Side-chain substitutions in a minibinder against Mu-like prophage protein gp16

The target was the bacterial Mu-like prophage protein gp16, or possibly one domain of it. Its site was largely helical, with a hydrophobic patch bordered by lysines, arginines and histidines.

Target sequence: MSINPHFLTTIPGFMDKKKLAVIHIVKRELSLSDDEYRNILERIAGVRSAKDLTDDQFHKLMRYFVRTRHYRVTNNGITMRQKYYLQHLKERLQWDDTHFQNYIHKYFHNRDLNTYTKHDASNLIVALKSILKTHGT

The starting minibinder had 89 residues: SEALKKFVLIIMFIAEVLFDAYFEQLGPENEEEVEDKLFEVVYFAFTNMDDHDAVLAAVQKAIDSVESEEYKERLRELLNRLKEVFAAQ

This is the structural model for those sequences.
């Protein structure tokens, strides 16, 4: 007499093994410490282990992970979203790379965008938006 | 498994490219819509991963929605990597 597989997946708080594996793979991809991961589980779902997540909470956690990939900086540096937004602004301003590099060197004293902090990148974004507004309303 | 790890990583890379593609198309004021569009693909892939044809179709539909040929080419490369992972199983 075999147990109906659907019965196991309908028990509240039951997570299938593939979803658990996905969570752990993504945790490693994001370089989350165990403490950071535990805090995220508690904040998103109020649980201490991924095994206790409902399907709705799994959806929320995965959305947070996807969003976090664009915001997470282990050293508080520039994010992928900030880099791509800067590229967008550069293209809208029609600046070539030389113009962009000279601008950030002159006004932000650093040619290497990859070493910017989140704060410096945000200020650069604001500056370019201001220039764009003046030129291309 | 190694196949599952490759699958997850490829999907996360697709999400990264889709973010850039949709962000370029919709603009920074529509960031929530950008996130909604890319996450629809990601969540479908993670909840339907045993249906290889369905996952491939969802990624192709996302590629078709992208306007930039440069981003389309990057997504096609990732789609090909995904096909290789499925074929190796």
């Amino acid at each position: 007499m075999s147990i109906n597989p659907h019965f196991l997946t309908t028990i509240p708080g039951f997570m299938d093994k593939k979803k658990l594996a996905v969570i752990h793979i993504v945790k490693r991809e994001l370089s989350l410490s165990d403490d950071e991961y535990r805090n995220i589980l508690e904040r998103i779902a109020g649980v201490r282990s991924a095994k206790d997540l409902t399907d709705d909470q799994f959806h929320k956690l995965m959305r947070y992970f996807v969003r976090t990939r664009h915001y997470r900086v282990t050293n508080n540096g520039i994010t992928m979203r900030q880099k791509y937004y800067l590229q967008h602004l550069k293209e809208r301003l029609q600046w070539d790379d030389t113009h962009f590099q000279n601008y950030i060197h002159k006004y932000f004293h650093n040619r290497d965008l990859n070493t910017y902090t989140k704060h410096d990148a945000s200020n650069l974004i604001v500056a370019l938006k201001s220039i764009l507004k003046t030129h291309g309303t | 498994s190694e196949a599952l790890k490759k699958f997850v990583l490829i999907i996360m890379f697709i999400a990264e490219v889709l973010f850039d593609a949709y962000f370029e198309q919709l603009g920074p004021e529509n960031e929530e819509e950008v996130e909604d569009k890319l996450f629809e693909v990601v969540y479908f892939a993670f909840t339907n991963m045993d249906d290889h044809d369905a996952v491939l179709a969802a990624v192709q539909k996302a590629i078709d929605s992208v306007e930039s040929e440069e981003y389309k080419e990057r997504l096609r490369e990732l789609l090909n990597r995904l096909k290789e992972v499925f074929a190796a199983q």

All structures and outcomes described here were predicted by computation, and none was measured in an experiment.

The binder faced the target with two helices. On helix 1, L4, V8 and M12 covered the target's V22, I25, V26 and V66. On helix 2, F39, Y43 and F46 lay around the target's F58, H59 and M62, while E35 and D36 paired with target arginines. Each design was made from the running best, initially this starting sequence, and compared with it.

V8F, on helix 1, ranked lower. The valine had rested against the target's V22 and I25, and with phenylalanine the binder could not be placed reliably. The ring was probably too large for the space the valine had occupied.

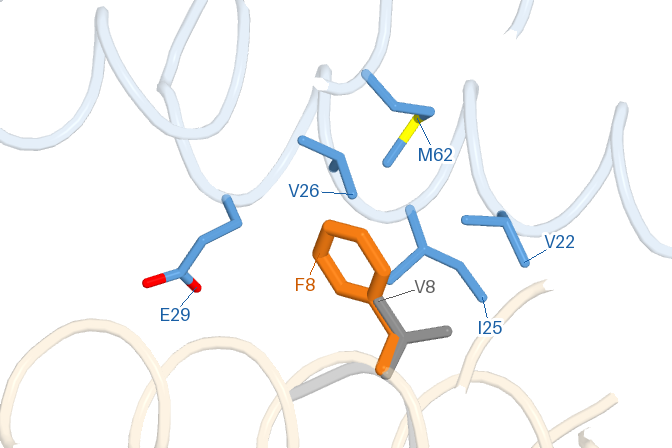
V8F is shown with the old side chain in gray, the new one in orange and the target's V22, I25, V26, E29 and M62 in blue. Only one of the repeated predictions is pictured each time, with dashes for its possible hydrogen bonds; the text counts only contacts that most of the models share.

E16S came out far behind in the prediction. This helix 1 glutamate had formed a salt bridge with the target's R69 and touched its M80. Serine, short and neutral, presumably could replace neither contact, although the variant's pose was too uncertain to inspect.

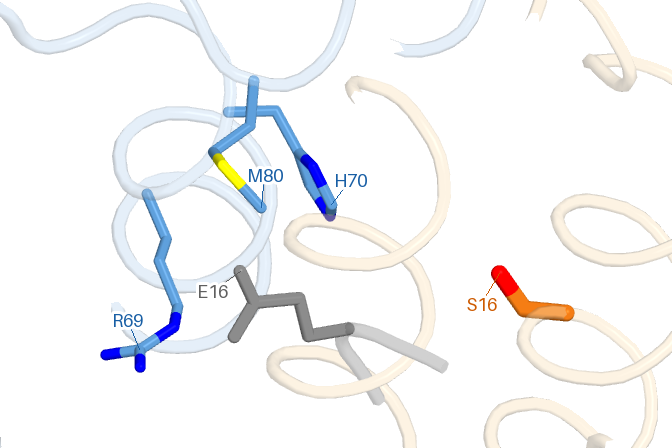
E16S is shown beside the target's R69, H70 and M80.

E31H, on helix 2, was predicted to be harmless. Neither side chain held a consistent contact with the target. The binder shifted and its F19 left the target's R81, at no evident cost.

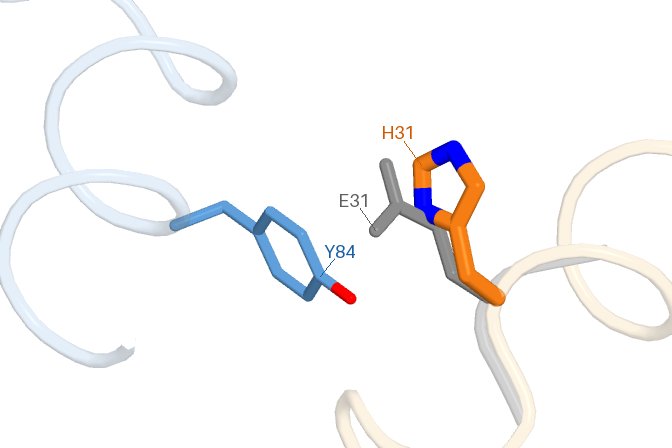
E31H appears with the target's Y84.

With E16A, the modelled interface deteriorated sharply, and no dependable pose emerged. Alanine favors helices, so the similar result with serine was unlikely to reflect helix weakening alone. Both pointed to a need for the glutamate's reach or its charge near the target's R69.

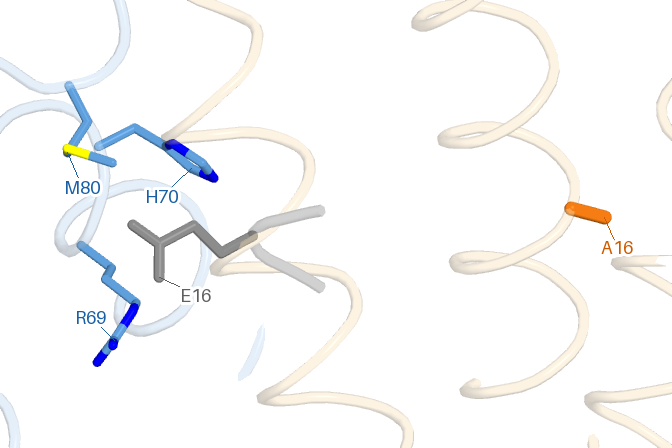
E16A is drawn with the target's R69, H70 and M80.

D20V was predicted to destabilize the complex greatly. The aspartate, on helix 1, had only grazed the target's Y84, yet the valine variant had no convincing placement. So slight a contact did not explain the loss.

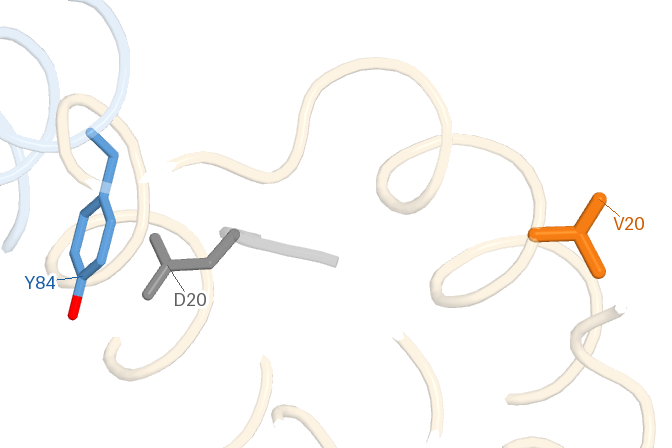
D20V is shown near the target's Y84.

E31D ranked level with the running best. Where the glutamate had lacked a stable partner, aspartate lay against the target's R81 and formed a salt bridge. The pair may have added little because exposed charges are already well accommodated by water.

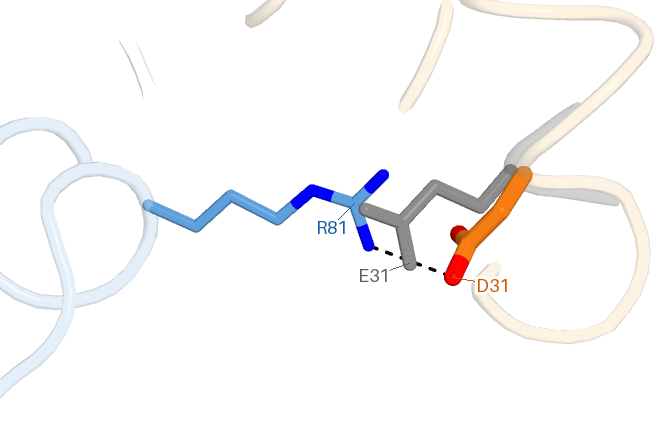
E31D appears beside the target's R81.

F39N was predicted to be harmful. From helix 2, the phenylalanine had covered the target's H59, M62, R63 and V66, whereas asparagine left the binder's position in doubt. A small polar amide was probably a poor match for this partly hydrophobic surface.

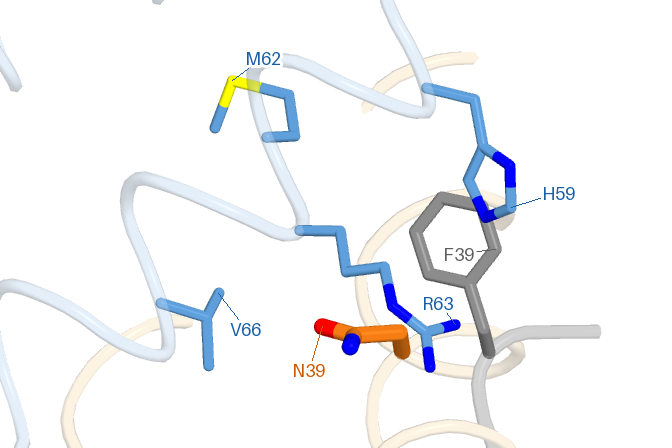
F39N is shown among the target's H59, M62, R63 and V66.

E31S/E35Y left the ranking essentially unchanged. Binder position 31 still had no regular partner, and position 35 gave up its salt bridge with the target's R67 to lay a ring against R67 and H70. In the shifted pose, the binder's E32 paired with the target's R63 and R67, perhaps compensating, while binder F19 lost target R81.

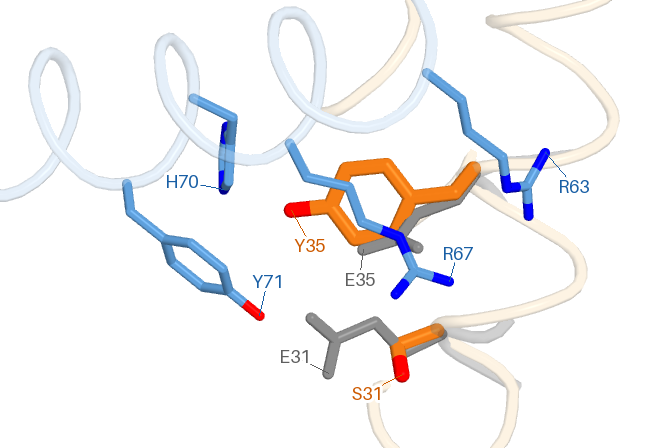
E31S/E35Y is drawn with the target's R63, R67, H70 and Y71.

V8A/F23E came out behind in the prediction, without a trustworthy pose. On helix 1, V8 had touched the target's V22 and I25, and F23 its Y85. Both substitutions removed hydrophobic surface, and this design could not separate their effects. The starting sequence remained the running best.

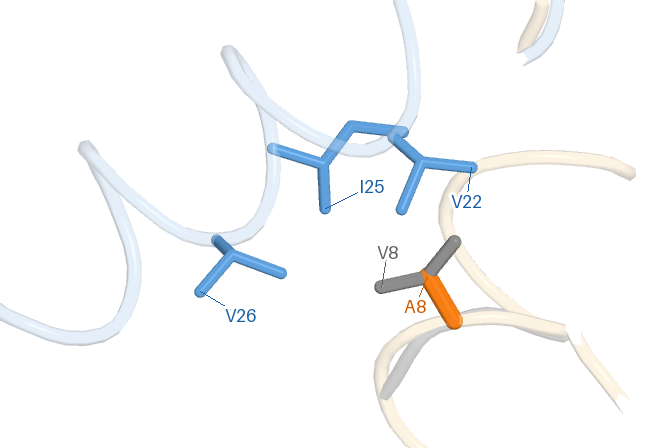
The V8A substitution is shown with the target's V22, I25 and V26.

With T47D, the modelled interface improved greatly, and this design became the running best. The threonine, on helix 2, had merely brushed the target's F58. Aspartate formed a salt bridge with the target's K19 and settled against its H59 with a hydrogen bond, so the gain plausibly came from matching an underused position to a basic, polar edge.

Contacts changed elsewhere too. The binder's L4 reached target K18, binder K5 paired with target E29, and binder F46 replaced Y43 against target F58. Meanwhile, the binder's F39 lost the target's H59 and M62.

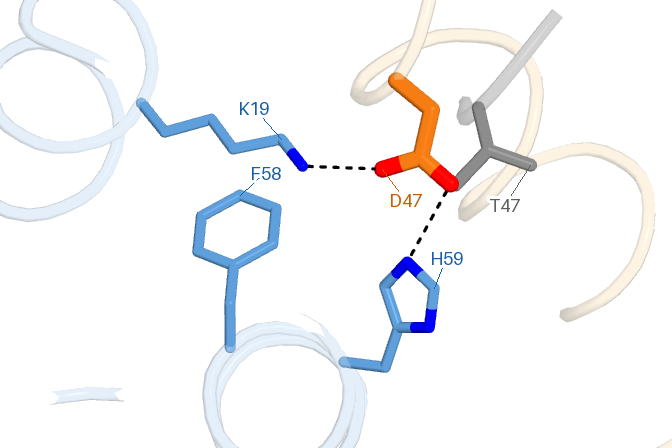
T47D appears with the target's K19, F58 and H59.

L4Y ranked far lower than the new running best. The helix 1 leucine had touched the target's K18 and I25. Tyrosine stayed against K18 and hydrogen-bonded to it but lost I25, suggesting that the aliphatic fit mattered more than an added polar contact.

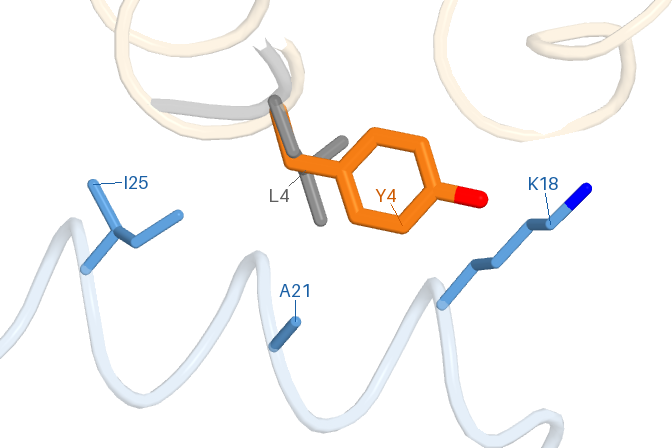
L4Y is shown beside the target's K18, A21 and I25.

F39W was predicted to destabilize the complex. Tryptophan kept the phenylalanine's contacts with the target's R63 and V66 and added R67, but the binder's D36 lost its salt bridge to R63. The larger ring may have disturbed that neighboring pair.

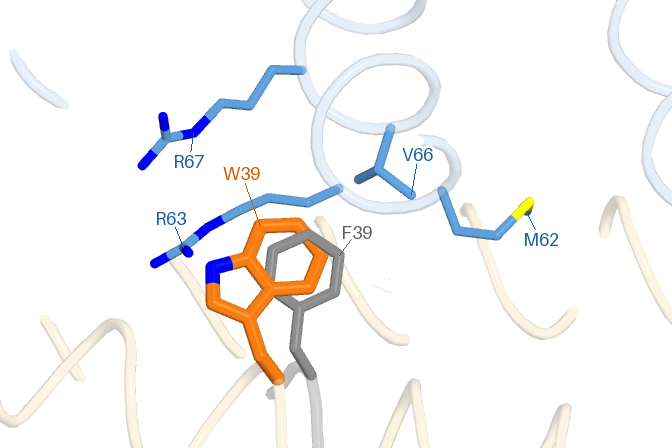
F39W is drawn with the target's M62, R63, V66 and R67.

F39M came out ahead in the prediction and joined T47D in the running best. Methionine retained the target's R63 and V66 and recovered its M62. The pose moved, separating the binder's L4, K5 and F19 from the target's K18, E29 and R81, respectively. Taken with asparagine and tryptophan, this suggested that position 39 was best served by a hydrophobic chain flexible enough to follow the surface.

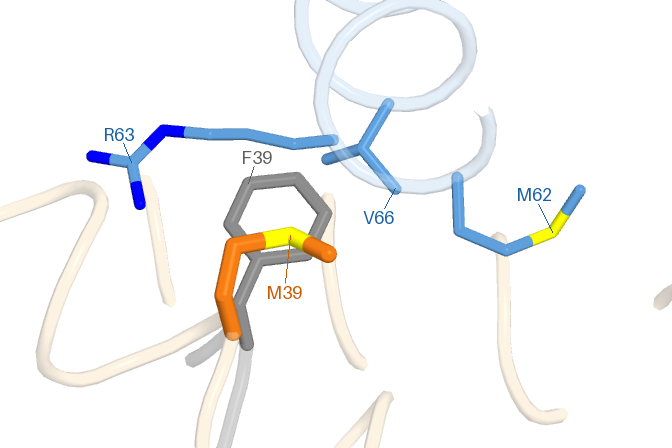
F39M appears among the target's M62, R63 and V66.

F19R, on helix 1, ranked about the same and was not kept. The phenylalanine now lay against the target's H70, and arginine did likewise, which may explain the tolerance. The binder's E35 gained contact with target R63, while binder A15 left target V66 and binder E31 lost a hydrogen bond to target Y71.

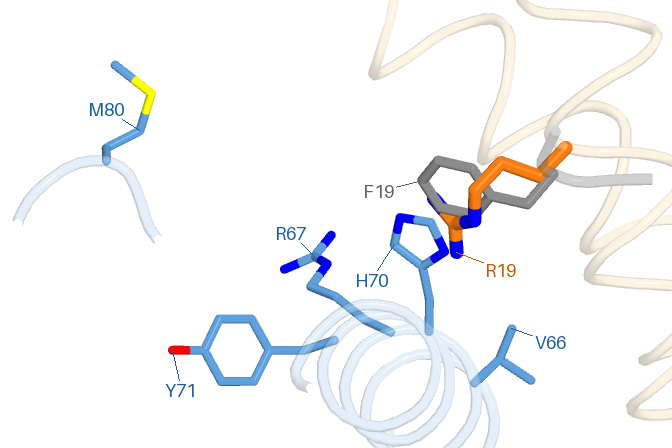
F19R is shown with the target's V66, R67, H70, Y71 and M80.

F23E alone was predicted to be harmless, leaving the running best as it was. By this stage the phenylalanine had no lasting target contact, and glutamate, in a shifted pose, only skimmed the target's H70, Y71, R81 and K118. Apparently little was lost or gained.

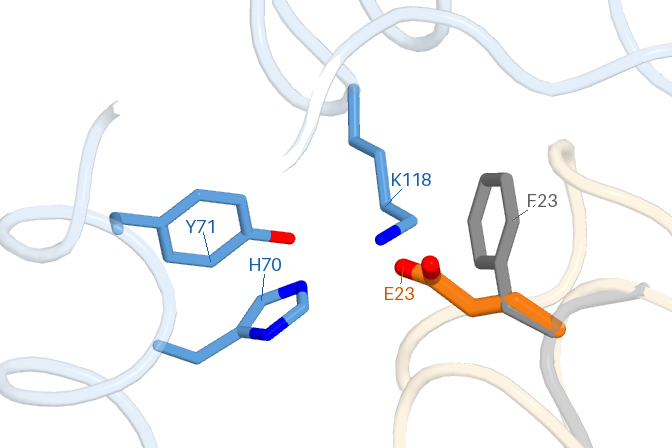
F23E is drawn near the target's H70, Y71 and K118.

F13R came out about even in the prediction and was not carried forward. The helix 1 phenylalanine had leaned on the target's R69, whereas arginine found no persistent partner. The ring's contact therefore seemed dispensable.

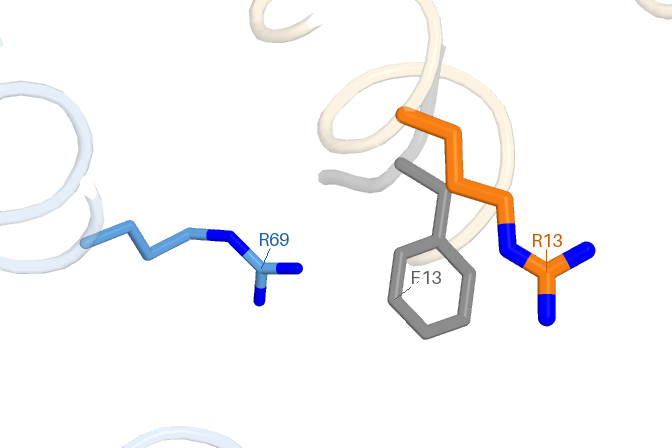
F13R appears with the target's R69.

With M12L, the modelled interface neither improved nor deteriorated appreciably, and methionine stayed. Leucine kept the target's V26 and R69 but lost its V66. As the pose shifted, binder A15 also left V66, and binder E31 lost its hydrogen bond to target Y71. Either hydrophobic chain appeared adequate at this helix 1 position.

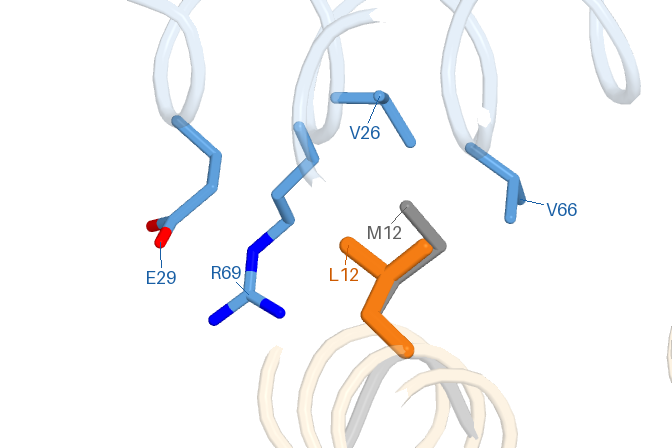
M12L is shown among the target's V26, E29, V66 and R69.

F13D/F23E was predicted to be helpful and became the running best. At binder position 13, a salt bridge to the target's R69 replaced the ring's contact. Position 23, previously unengaged, hydrogen-bonded to the target's H70, and binder L9 gained target I25. Since F23E alone and F13R had each changed little, a negative charge beside R69 was a plausible source of the gain. F13D was never tested alone, however, and may have needed its partner.

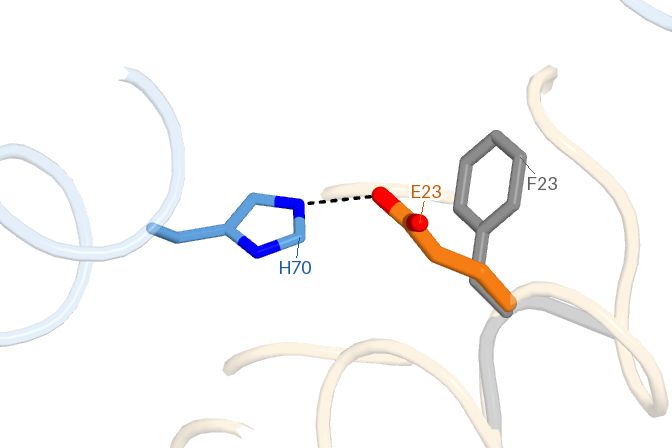
The F23E substitution is drawn beside the target's H70.

The best design overall was F13D/F23E/F39M/T47D, which ranked far higher than the start.

Its sequence was: SEALKKFVLIIMDIAEVLFDAYEEQLGPENEEEVEDKLMEVVYFAFDNMDDHDAVLAAVQKAIDSVESEEYKERLRELLNRLKEVFAAQ

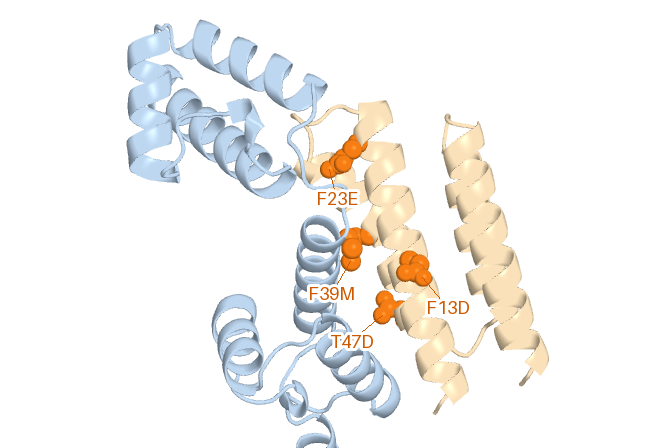
The whole final complex is shown with the target in pale blue, the binder in pale orange and the F13D/F23E/F39M/T47D side chains as orange spheres.

The predictions favored a binder with a closely fitted hydrophobic center. On helix 1, L4, V8, L9 and M12 supplied nonaromatic chains to the target's V22, I25 and V26, with leucine also tolerated at position 12. On helix 2, flexible M39 fitted the target's M62 and V66, and the ring of F46 covered its V22, F58 and M62.

Around that center, they favored acidic side chains facing the target's basic and polar rim. The clearest case was binder D47 against target K19 and H59. In the final model, the binder's D13 also paired with target R69, its E16 and E23 hydrogen-bonded to target H70, its E35 and D36 met target R63, and its D50 met target K18. An added salt bridge did not always help, as E31D showed.

The changes to avoid, according to the predictions, were bulky aromatics at binder positions 4 and 8, a small polar or oversized side chain at 39, shortening E16 to a neutral residue, and replacing D20 with valine, even though that aspartate hardly reached the target.